The target is phosphoheptose isomerase from Flavobacteriales.

Target sequence: MKDSIVLYNQIKQQVETLGFSVVNFDFDRPWGGFLVIDQQQLPLFISTFFDKIEINTSNNIKLSPKILIVNPKSRLSWQYHYRRKEIWSVYKGPIGVVKSENDLENPMGIYKSGDIITFDIQERHRLIGLEDIGIVAEIWQHIDIKNPSDEDDIVRLQDDYYRK

Starting minibinder: NDDDEDLLVNAMLLKIVKIVMKEAKGLSAEGQAVVRRAIIRLFGEKIEDSELKGVLESLQALVRAAAEEDERRARQQ

Predicted structure:
Amino acid sequence: MKDSIVLYNQIKQQVETLGFSVVNFDFDRPWGGFLVIDQQQLPLFISTFFDKIEINTSNNIKLSPKILIVNPKSRLSWQYHYRRKEIWSVYKGPIGVVKSENDLENPMGIYKSGDIITFDIQERHRLIGLEDIGIVAEIWQHIDIKNPSDEDDIVRLQDDYYRK
Amino acid sequence: NDDDEDLLVNAMLLKIVKIVMKEAKGLSAEGQAVVRRAIIRLFGEKIEDSELKGVLESLQALVRAAAEEDERRARQQ
């Protein structure tokens, strides 16, 4: 049995070995953790994980690259955001995703490595870990560069860990 | 035992990736991205110890192919 922290550090090492600089990370989330990738490496991040879609990188658009890690049989909150859209590329699947235009959860979809998933402003969503650890490459697409989204820009409709 | 073997194979795969990424530094941005995507697929697979030499050789062949493509494009400029 592997310690979760050992595994998260191995994933961080993988990402760094691919040439990305991890400028911050959080391994204390109850569902897993995340890595914050250097903003200056956004073109590298896009060409690596999002090569088959067009992403607007104009100077008036703010994008924030992250790696999310979800533990097996764990799930993030049922949530939405006011100040960002999100786009995911599955780094290591399969993973579960629930998404909906309203507060009612639709049936879970299963996504495999390489799949792309998008979430619009206020679209409800939830990342779900299945049998193995799941990893997604995530870009936050901020709505207003002068008022960017942050970790507090979240409405949790349901959370297994009772966070607010 | 099984956990120890998994950790050893993961460490050896990471060393292979470091070698390949160093060799890929001279490639165009497009060539490096191709190599990175191939490596990402490998991180998601269960790799047996007996397969590691073949993995290295395959990634090195990919780097060579990317370098040839960069040269072909440069000649067309």
């Amino acid at each position: 049995m592997k310690d979760s922290i050992v595994l998260y550090n191995q994933i961080k090492q993988q990402v760094e070995t691919l040439g990305f600089s991890v400028v911050n990370f959080d391994f204390d989330r109850p569902w897993g953790g995340f890595l914050v990738i250097d903003q200056q490496q956004l073109p590298l991040f896009i060409s690596t994980f999002f090569d088959k879609i067009e992403i607007n990188t104009s100077n008036n658009i703010k994008l924030s690259p992250k790696i999310l890690i979800v533990n097996p049989k764990s799930r993030l909150s049922w949530q939405y955001h006011y100040r960002r859209k999100e786009i995911w590329s599955v780094y290591k699947g399969p993973i579960g995703v629930v998404k909906s235009e309203n507060d009612l959860e639709n049936p879970m979809g299963i996504y495999k490595s390489g799949d792309i998933i998008t979430f619009d402003i206020q679209e409800r969503h939830r990342l779900i870990g299945l049998e193995d650890i799941g990893i997604v490459a995530e870009i936050w697409q901020h709505i207003d560069i002068k008022n960017p989204s942050d970790e507090d820009d979240i409405v949790r409709l349901q959370d297994d860990y009772y966070r607010k | 035992n099984d956990d120890d073997e998994d950790l050893l194979v993961n460490a050896m795969l990471l060393k292979i990736v470091k070698i390949v990424m160093k060799e890929a530094k001279g490639l165009s941005a497009e060539g490096q991205a191709v190599v990175r995507r191939a490596i990402i697929r490998l991180f998601g697979e269960k790799i047996e110890d007996s397969e590691l030499k073949g993995v290295l050789e395959s990634l090195q062949a990919l780097v060579r192919a990317a370098a040839e493509e960069d040269e072909r494009r440069a000649r067309q400029q």

All structures and changes in binding described here are computed, not measured.

## Step 1: position 36

The edit p.Arg36Tyr, in binder helix 2, ranks far worse than the starting design, which remains the parent. Arg36 hydrogen-bonds to the backbone of target Leu18 and lies against target Leu18, Leu44 and Thr48. The tyrosine variant cannot be placed reliably, suggesting that a rigid ring is a poor substitute for this long, flexible donor.

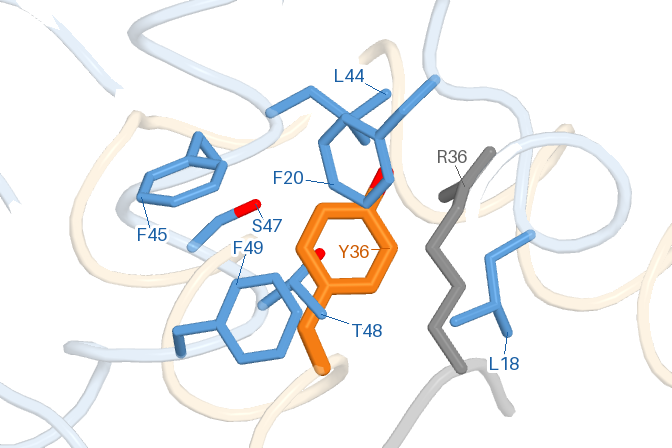
The p.Arg36Tyr variant is overlaid on the parent's pose, with the old side chain gray, the new one orange, and target residues including Leu18, Leu44 and Thr48 blue. Here and below, any dashes link polar atoms that lie close in one sampled model; the text goes by what most predictions agree on, which may be fewer bonds.

## Step 2: position 29

In helix 2, p.Ala29Ser leaves the ranking essentially unchanged and is not kept. Neither side chain makes steady contact with the target.

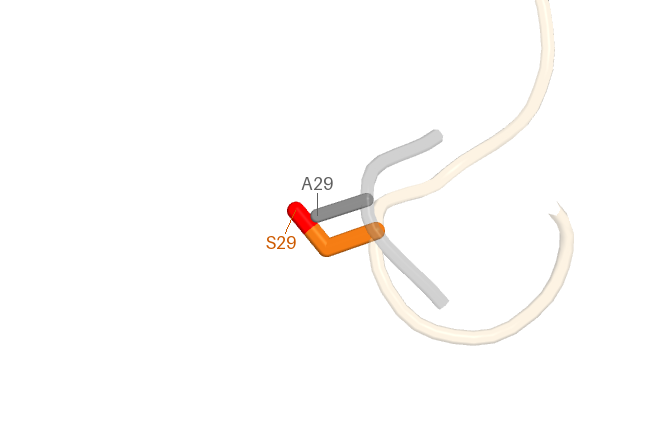
The p.Ala29Ser site has no target residue close enough to draw.

## Step 3: position 40

A large predicted gain follows p.Ile40Val in helix 2, and this variant becomes the parent. Both side chains rest against target Leu18, Phe49 and Tyr91. The backbones of binder Leu7 and Gly44 gain hydrogen bonds to target Gln10 and Ser113, respectively, while target Thr17 trades contact with binder Leu14 for Met21. Valine, one carbon smaller, may let the binder settle more closely.

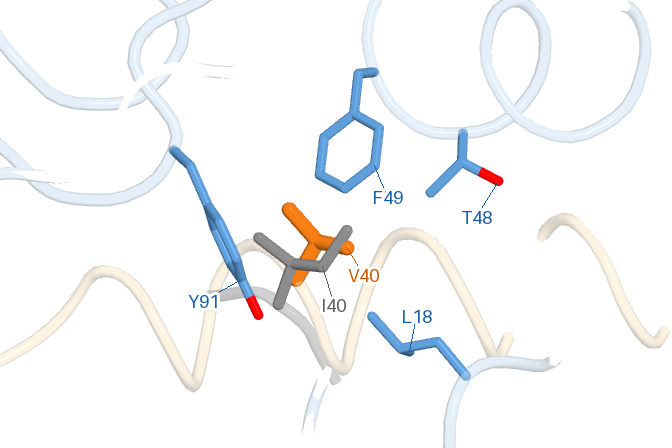
The edit p.Ile40Val is shown with target Leu18, Thr48, Phe49 and Tyr91.

## Step 4: position 17

The helix 1 edit p.Val17Ala is computed to be favorable and is carried forward. Valine sits against target Thr17, which alanine only grazes. Binder Met21 loses its contact with that threonine, but binder Asn10 gains a hydrogen bond to target Gln10. The benefit may come from a small adjustment of the helix.

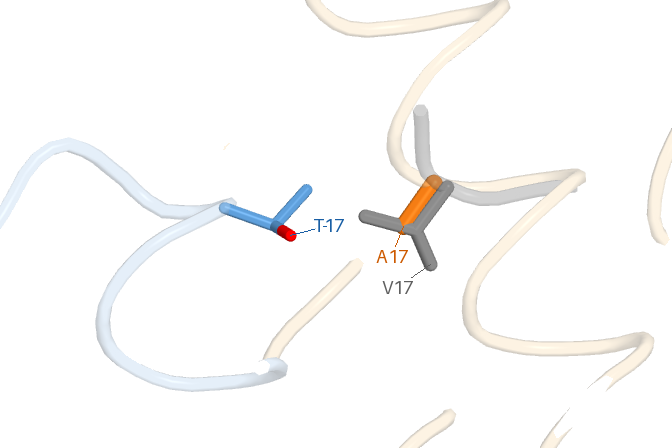
The edit p.Val17Ala appears beside target Thr17.

## Step 5: position 17

With p.Ala17Gln, the design ranks about level with the parent, so Ala17 stays. Glutamine reaches target Gln14, Thr17 and Leu18 and hydrogen-bonds to the Gln14 backbone. However, binder Val40 and Phe43 lose contact with target Leu18, and Phe43 with target Gln14, which may cancel the benefit.

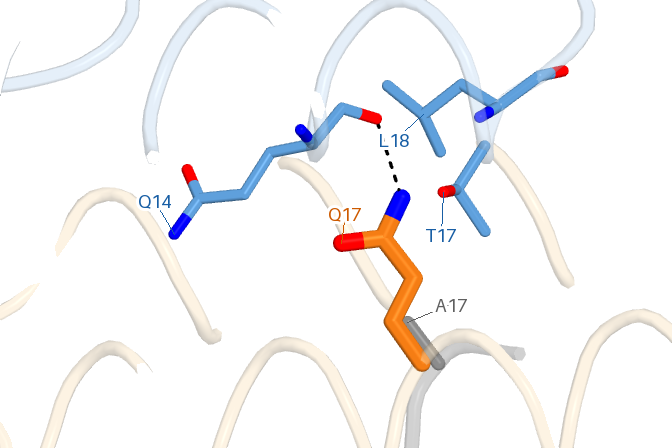
Target Gln14, Thr17 and Leu18 are drawn around p.Ala17Gln.

## Step 6: position 14

In helix 1, p.Leu14Gln gives a predicted loss and is dropped. Leucine lies against target Gln13 and Gln14. The new side chain keeps only the Gln13 contact, adding hydrogen bonds to that residue's backbone and to target Thr17, while binder Leu7 parts from target Leu7. The polar bonds apparently do not repay the lost packing.

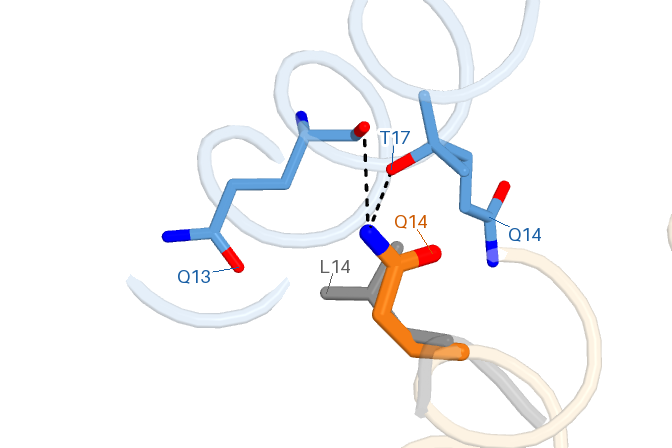
The edit p.Leu14Gln is shown with target Gln13, Gln14 and Thr17.

## Step 7: position 36

The edit p.Arg36Ser is computed to be strongly unfavorable, and the parent stands. Serine loses the hydrogen bond to the target Leu18 backbone, misses target Leu44 and only brushes Leu18 and Thr48. Binder Leu7 and Asn10 also lose contacts with target Val6 and Gln10, respectively. Serine is probably too short for this site.

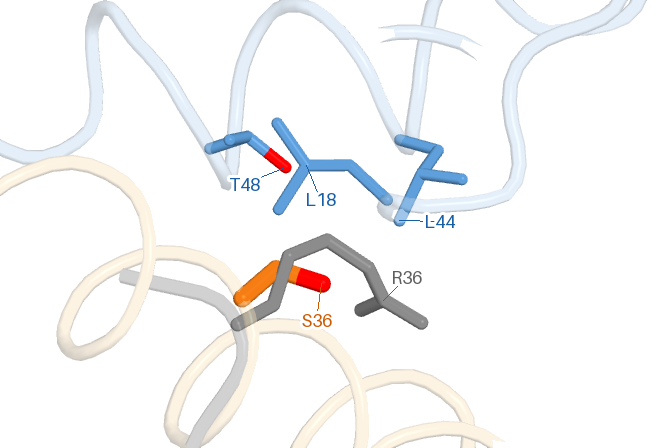
Target Leu18, Leu44 and Thr48 are drawn around p.Arg36Ser.

## Step 8: positions 18 and 43

Together, p.Lys18Glu in helix 1 and p.Phe43His in helix 2 are predicted to be neutral, and neither is kept. Binder residue 18 stays against target Thr17 despite the charge reversal. Histidine retains phenylalanine's contacts with target Gln14 and Tyr91, and gives up target Leu18 while gaining a hydrogen bond to Tyr91, possibly an even exchange.

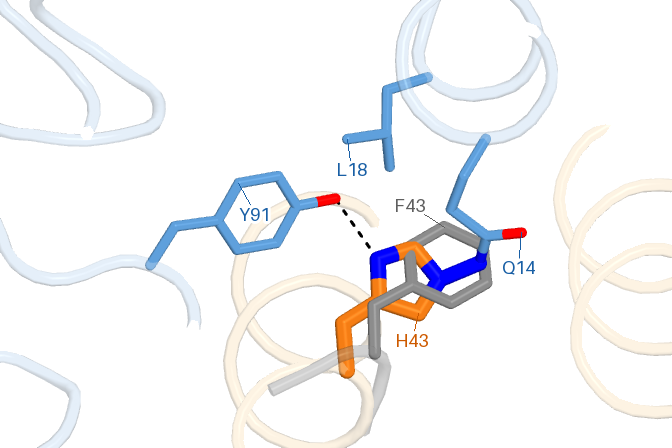
The edit p.Phe43His appears with target Gln14, Leu18 and Tyr91.

## Step 9: position 36

The p.Arg36Asn variant ranks worse and is set aside. Asparagine preserves the bond to the target Leu18 backbone and adds one to target Thr48, but falls short of target Leu44. Binder Met21 regains target Thr17, whereas binder Asn10 and Phe43 lose contacts with target Gln10 and Leu18, respectively. Retained hydrogen bonding may explain why the predicted loss is smaller than with serine.

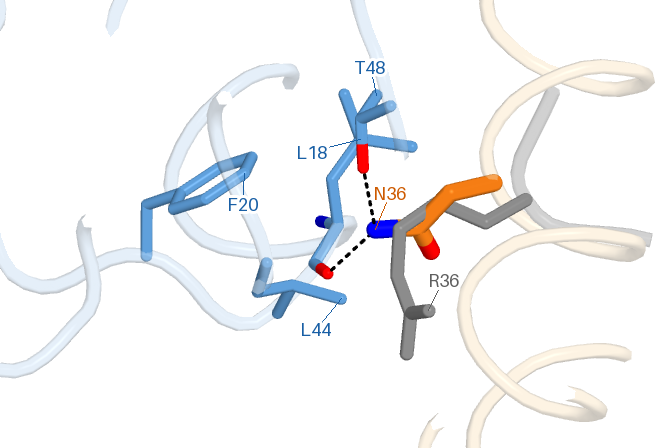
The edit p.Arg36Asn is shown with target Leu18, Phe20, Leu44 and Thr48.

## Step 10: position 43

No clear change in rank follows p.Phe43Asn, so Phe43 remains. Asparagine gives up the ring's packing against target Gln14 and Leu18, stays against target Tyr91, and hydrogen-bonds to Gln14 and Tyr91. Binder Met21 gains contact with target Thr17, and binder Asp6 nears the like-charged target Asp132. Polar contacts seem able to replace nonpolar ones at position 43.

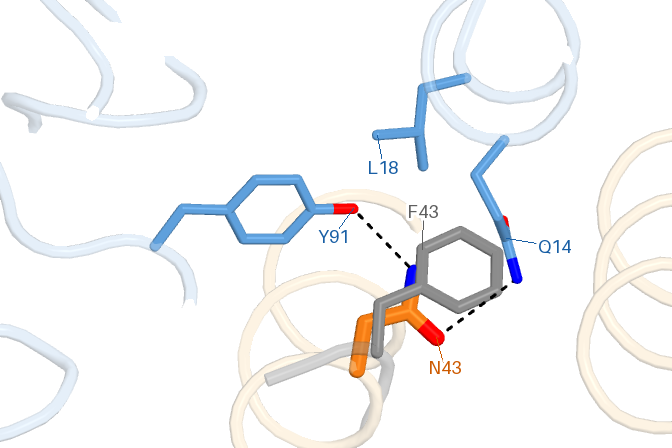
Target Gln14, Leu18 and Tyr91 are drawn around p.Phe43Asn.

## Step 11: position 18

The edit p.Lys18Gln is computed to be neutral and is not adopted. Glutamine rests on target Thr17 as lysine does, suggesting that the positive charge is dispensable.

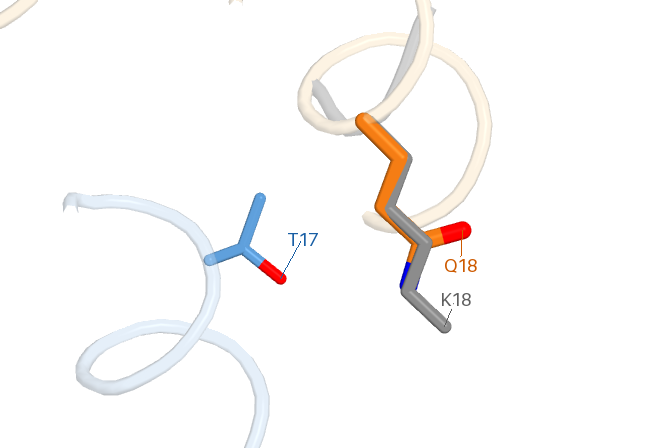
The edit p.Lys18Gln appears beside target Thr17.

## Step 12: position 18

With p.Lys18Arg, the ranking holds steady and the parent is retained. Arginine keeps the contact with target Thr17 and adds a hydrogen bond to target Gln13. Competition from water may leave that bond with little net value.

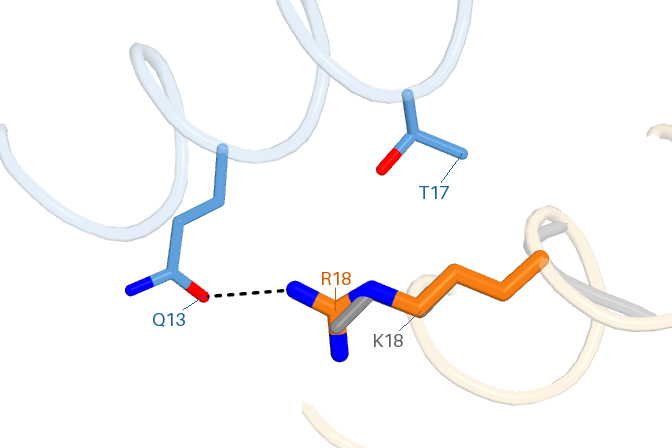
The edit p.Lys18Arg is shown with target Gln13 and Thr17.

## Step 13: positions 36 and 40

Combining p.Arg36Leu with p.Val40Ile produces a large predicted loss, and both are discarded. Each position keeps its packing partners, but leucine cannot hydrogen-bond to the target Leu18 backbone. The binder shifts, and its Leu7 loses contacts with target Val6, Leu7 and Gln10. Either edit could contribute, since the second reverses the favorable change of step 3.

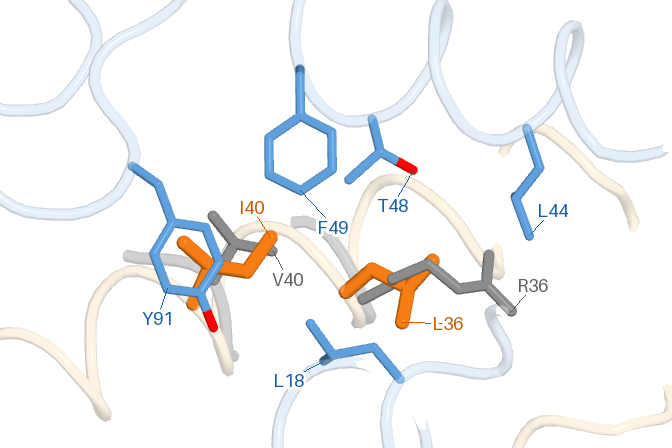
The edits p.Arg36Leu and p.Val40Ile appear with target Leu18, Leu44, Thr48, Phe49 and Tyr91.

## Step 14: positions 36 and 43

The pair p.Arg36Lys and p.Phe43Tyr ranks far worse and is not kept. Lysine preserves arginine's interactions with target Leu18 and Leu44 but loses target Thr48. Tyrosine, like phenylalanine, contacts target Gln14, Leu18 and Tyr91. These modest differences do not explain so large a drop, and neither edit is tested alone.

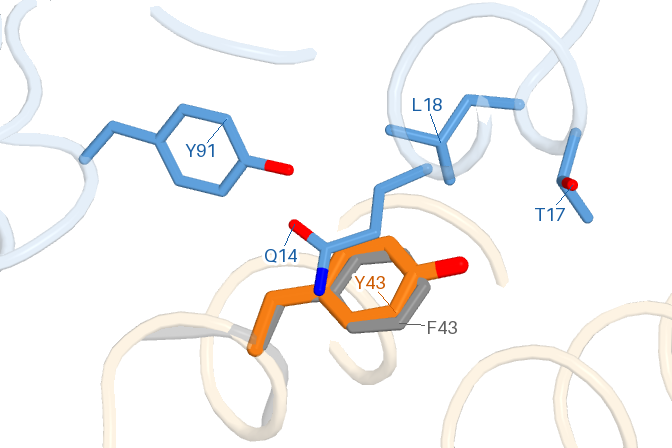
Target Gln14, Thr17, Leu18 and Tyr91 are drawn around p.Phe43Tyr.

## Step 15: positions 5 and 43

Pairing p.Glu5Asp in helix 1 with p.Phe43His makes little predicted difference, leaving the parent in place. Neither acidic residue steadily contacts the target. Histidine again exchanges contact with target Leu18 for a hydrogen bond to target Tyr91.

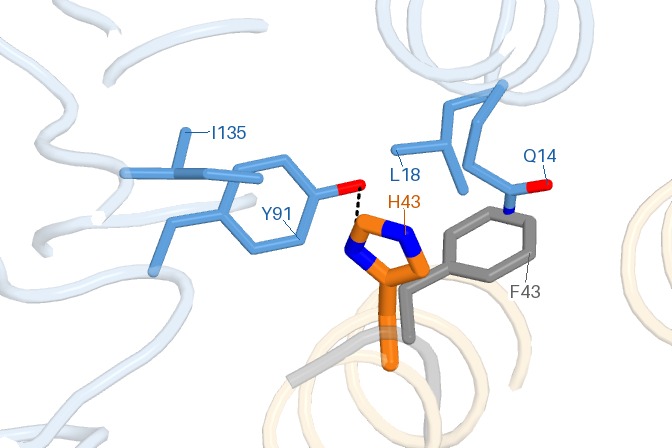
The edit p.Phe43His is shown with target Gln14, Leu18, Tyr91 and Ile135.

## Step 16: positions 10 and 42

The variant with p.Asn10Leu in helix 1 and p.Leu42Val in helix 2 ranks better and becomes the parent. Asparagine's hydrogen bond to target Gln10 gives way to glancing contacts with target Leu7, Gln10 and Lys92. Binder residue 42 has no steady target contact in either form.

Elsewhere, binder Arg37 gains a hydrogen bond to target Ser47, binder Met21 meets target Thr17, and binder Asp6 approaches the like-charged target Asp132. Binder Leu7 loses contacts with target Val6 and Gln10, as does binder Phe43 with target Leu18. These mixed changes offer no clear explanation, and the predicted gain belongs to the pair.

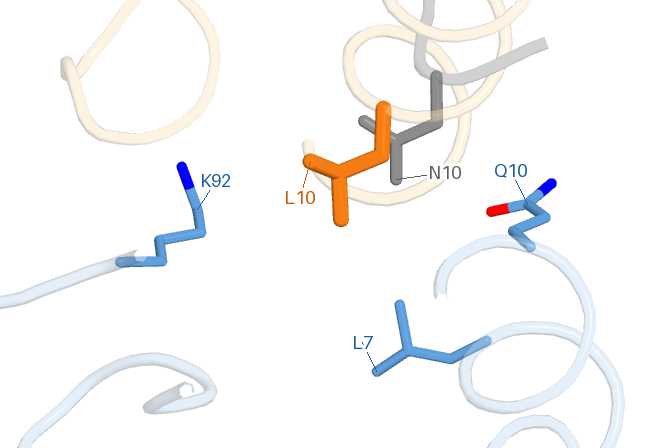
The edit p.Asn10Leu appears with target Leu7, Gln10 and Lys92.

## Step 17: positions 21 and 36

Made together, p.Met21Leu in helix 1 and p.Arg36Glu are computed to be highly unfavorable and are dropped. In the parent, Met21 lies against target Thr17 and Leu18, while Arg36 bonds to the Leu18 backbone. The variant has no reliable modelled placement. Glutamate's inability to donate that bond is a plausible cause, although p.Met21Leu may contribute.

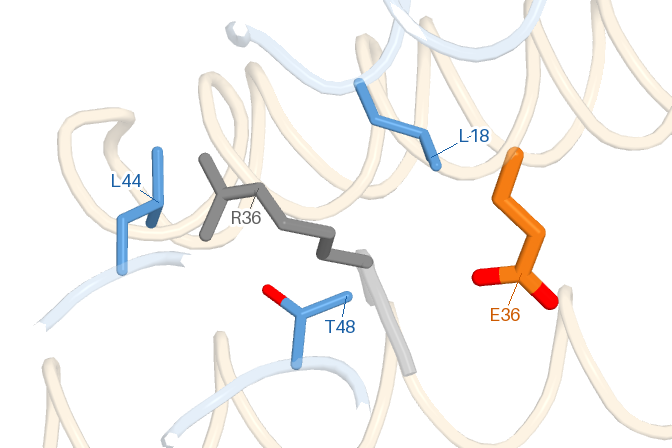
The variant carrying p.Arg36Glu is overlaid on the parent's pose beside target Leu18, Leu44 and Thr48.

## Step 18: position 36

The edit p.Arg36Ala brings a large predicted loss, so Arg36 stays. Alanine only skims target Leu18, without the backbone bond or the contacts with target Leu44 and Thr48. Binder Arg37 also loses a hydrogen bond to target Ser47, and binder Phe43 loses contacts with target Lys92 and Ile135. Arginine therefore appears to steady much of helix 2 on the target.

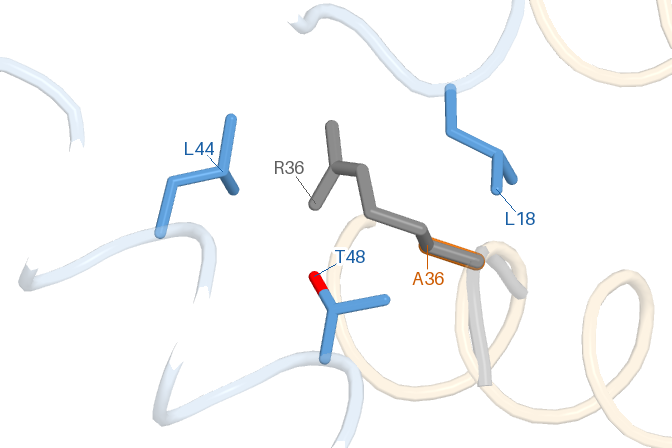
Target Leu18, Leu44 and Thr48 are drawn around p.Arg36Ala.

## Final design and predicted preferences

The best design comes from step 16. It carries p.Asn10Leu, p.Val17Ala, p.Ile40Val and p.Leu42Val, ranks far better than the start, and has a confidently predicted interface.

Final sequence: NDDDEDLLVLAMLLKIAKIVMKEAKGLSAEGQAVVRRAIVRVFGEKIEDSELKGVLESLQALVRAAAEEDERRARQQ

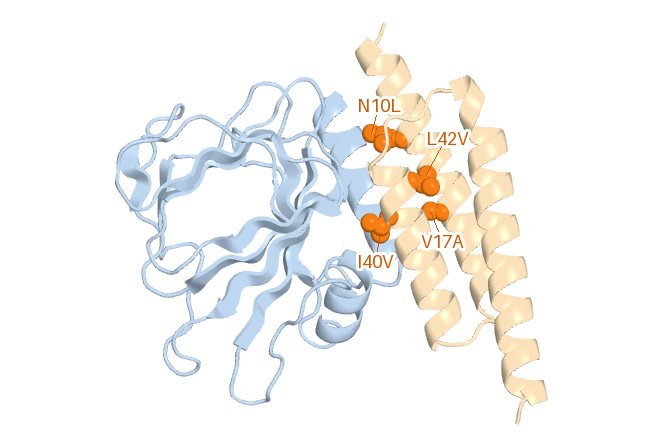
The final complex shows the target in pale blue, the binder in pale orange, and side chains that differ from the start as orange spheres.

The predictions favor a binder that surrounds target Leu18 with Met21, Arg36, Ile39 and Val40. The clearest preference is for arginine at position 36, which combines a hydrogen bond to the target backbone with broad packing. Every variant that replaces it ranks worse, most by a wide margin. Position 40 favors valine over the bulkier isoleucine against target Leu18, Phe49 and Tyr91. Binder Arg37 forms a salt bridge with target Asp51, though neither it nor Ile39 is varied.

On helix 1, the predictions favor leucine over glutamine at position 14 and alanine over valine at 17, where glutamine is also tolerated. Binder Leu10 and Val42 are supported only as a pair. Position 18 accepts side chains of either charge or none, and position 43 accepts phenylalanine, histidine or asparagine against target Tyr91. The changes to avoid, as modelled, are replacing Arg36, restoring isoleucine at 40 and trading the packing of Leu14 for hydrogen bonds.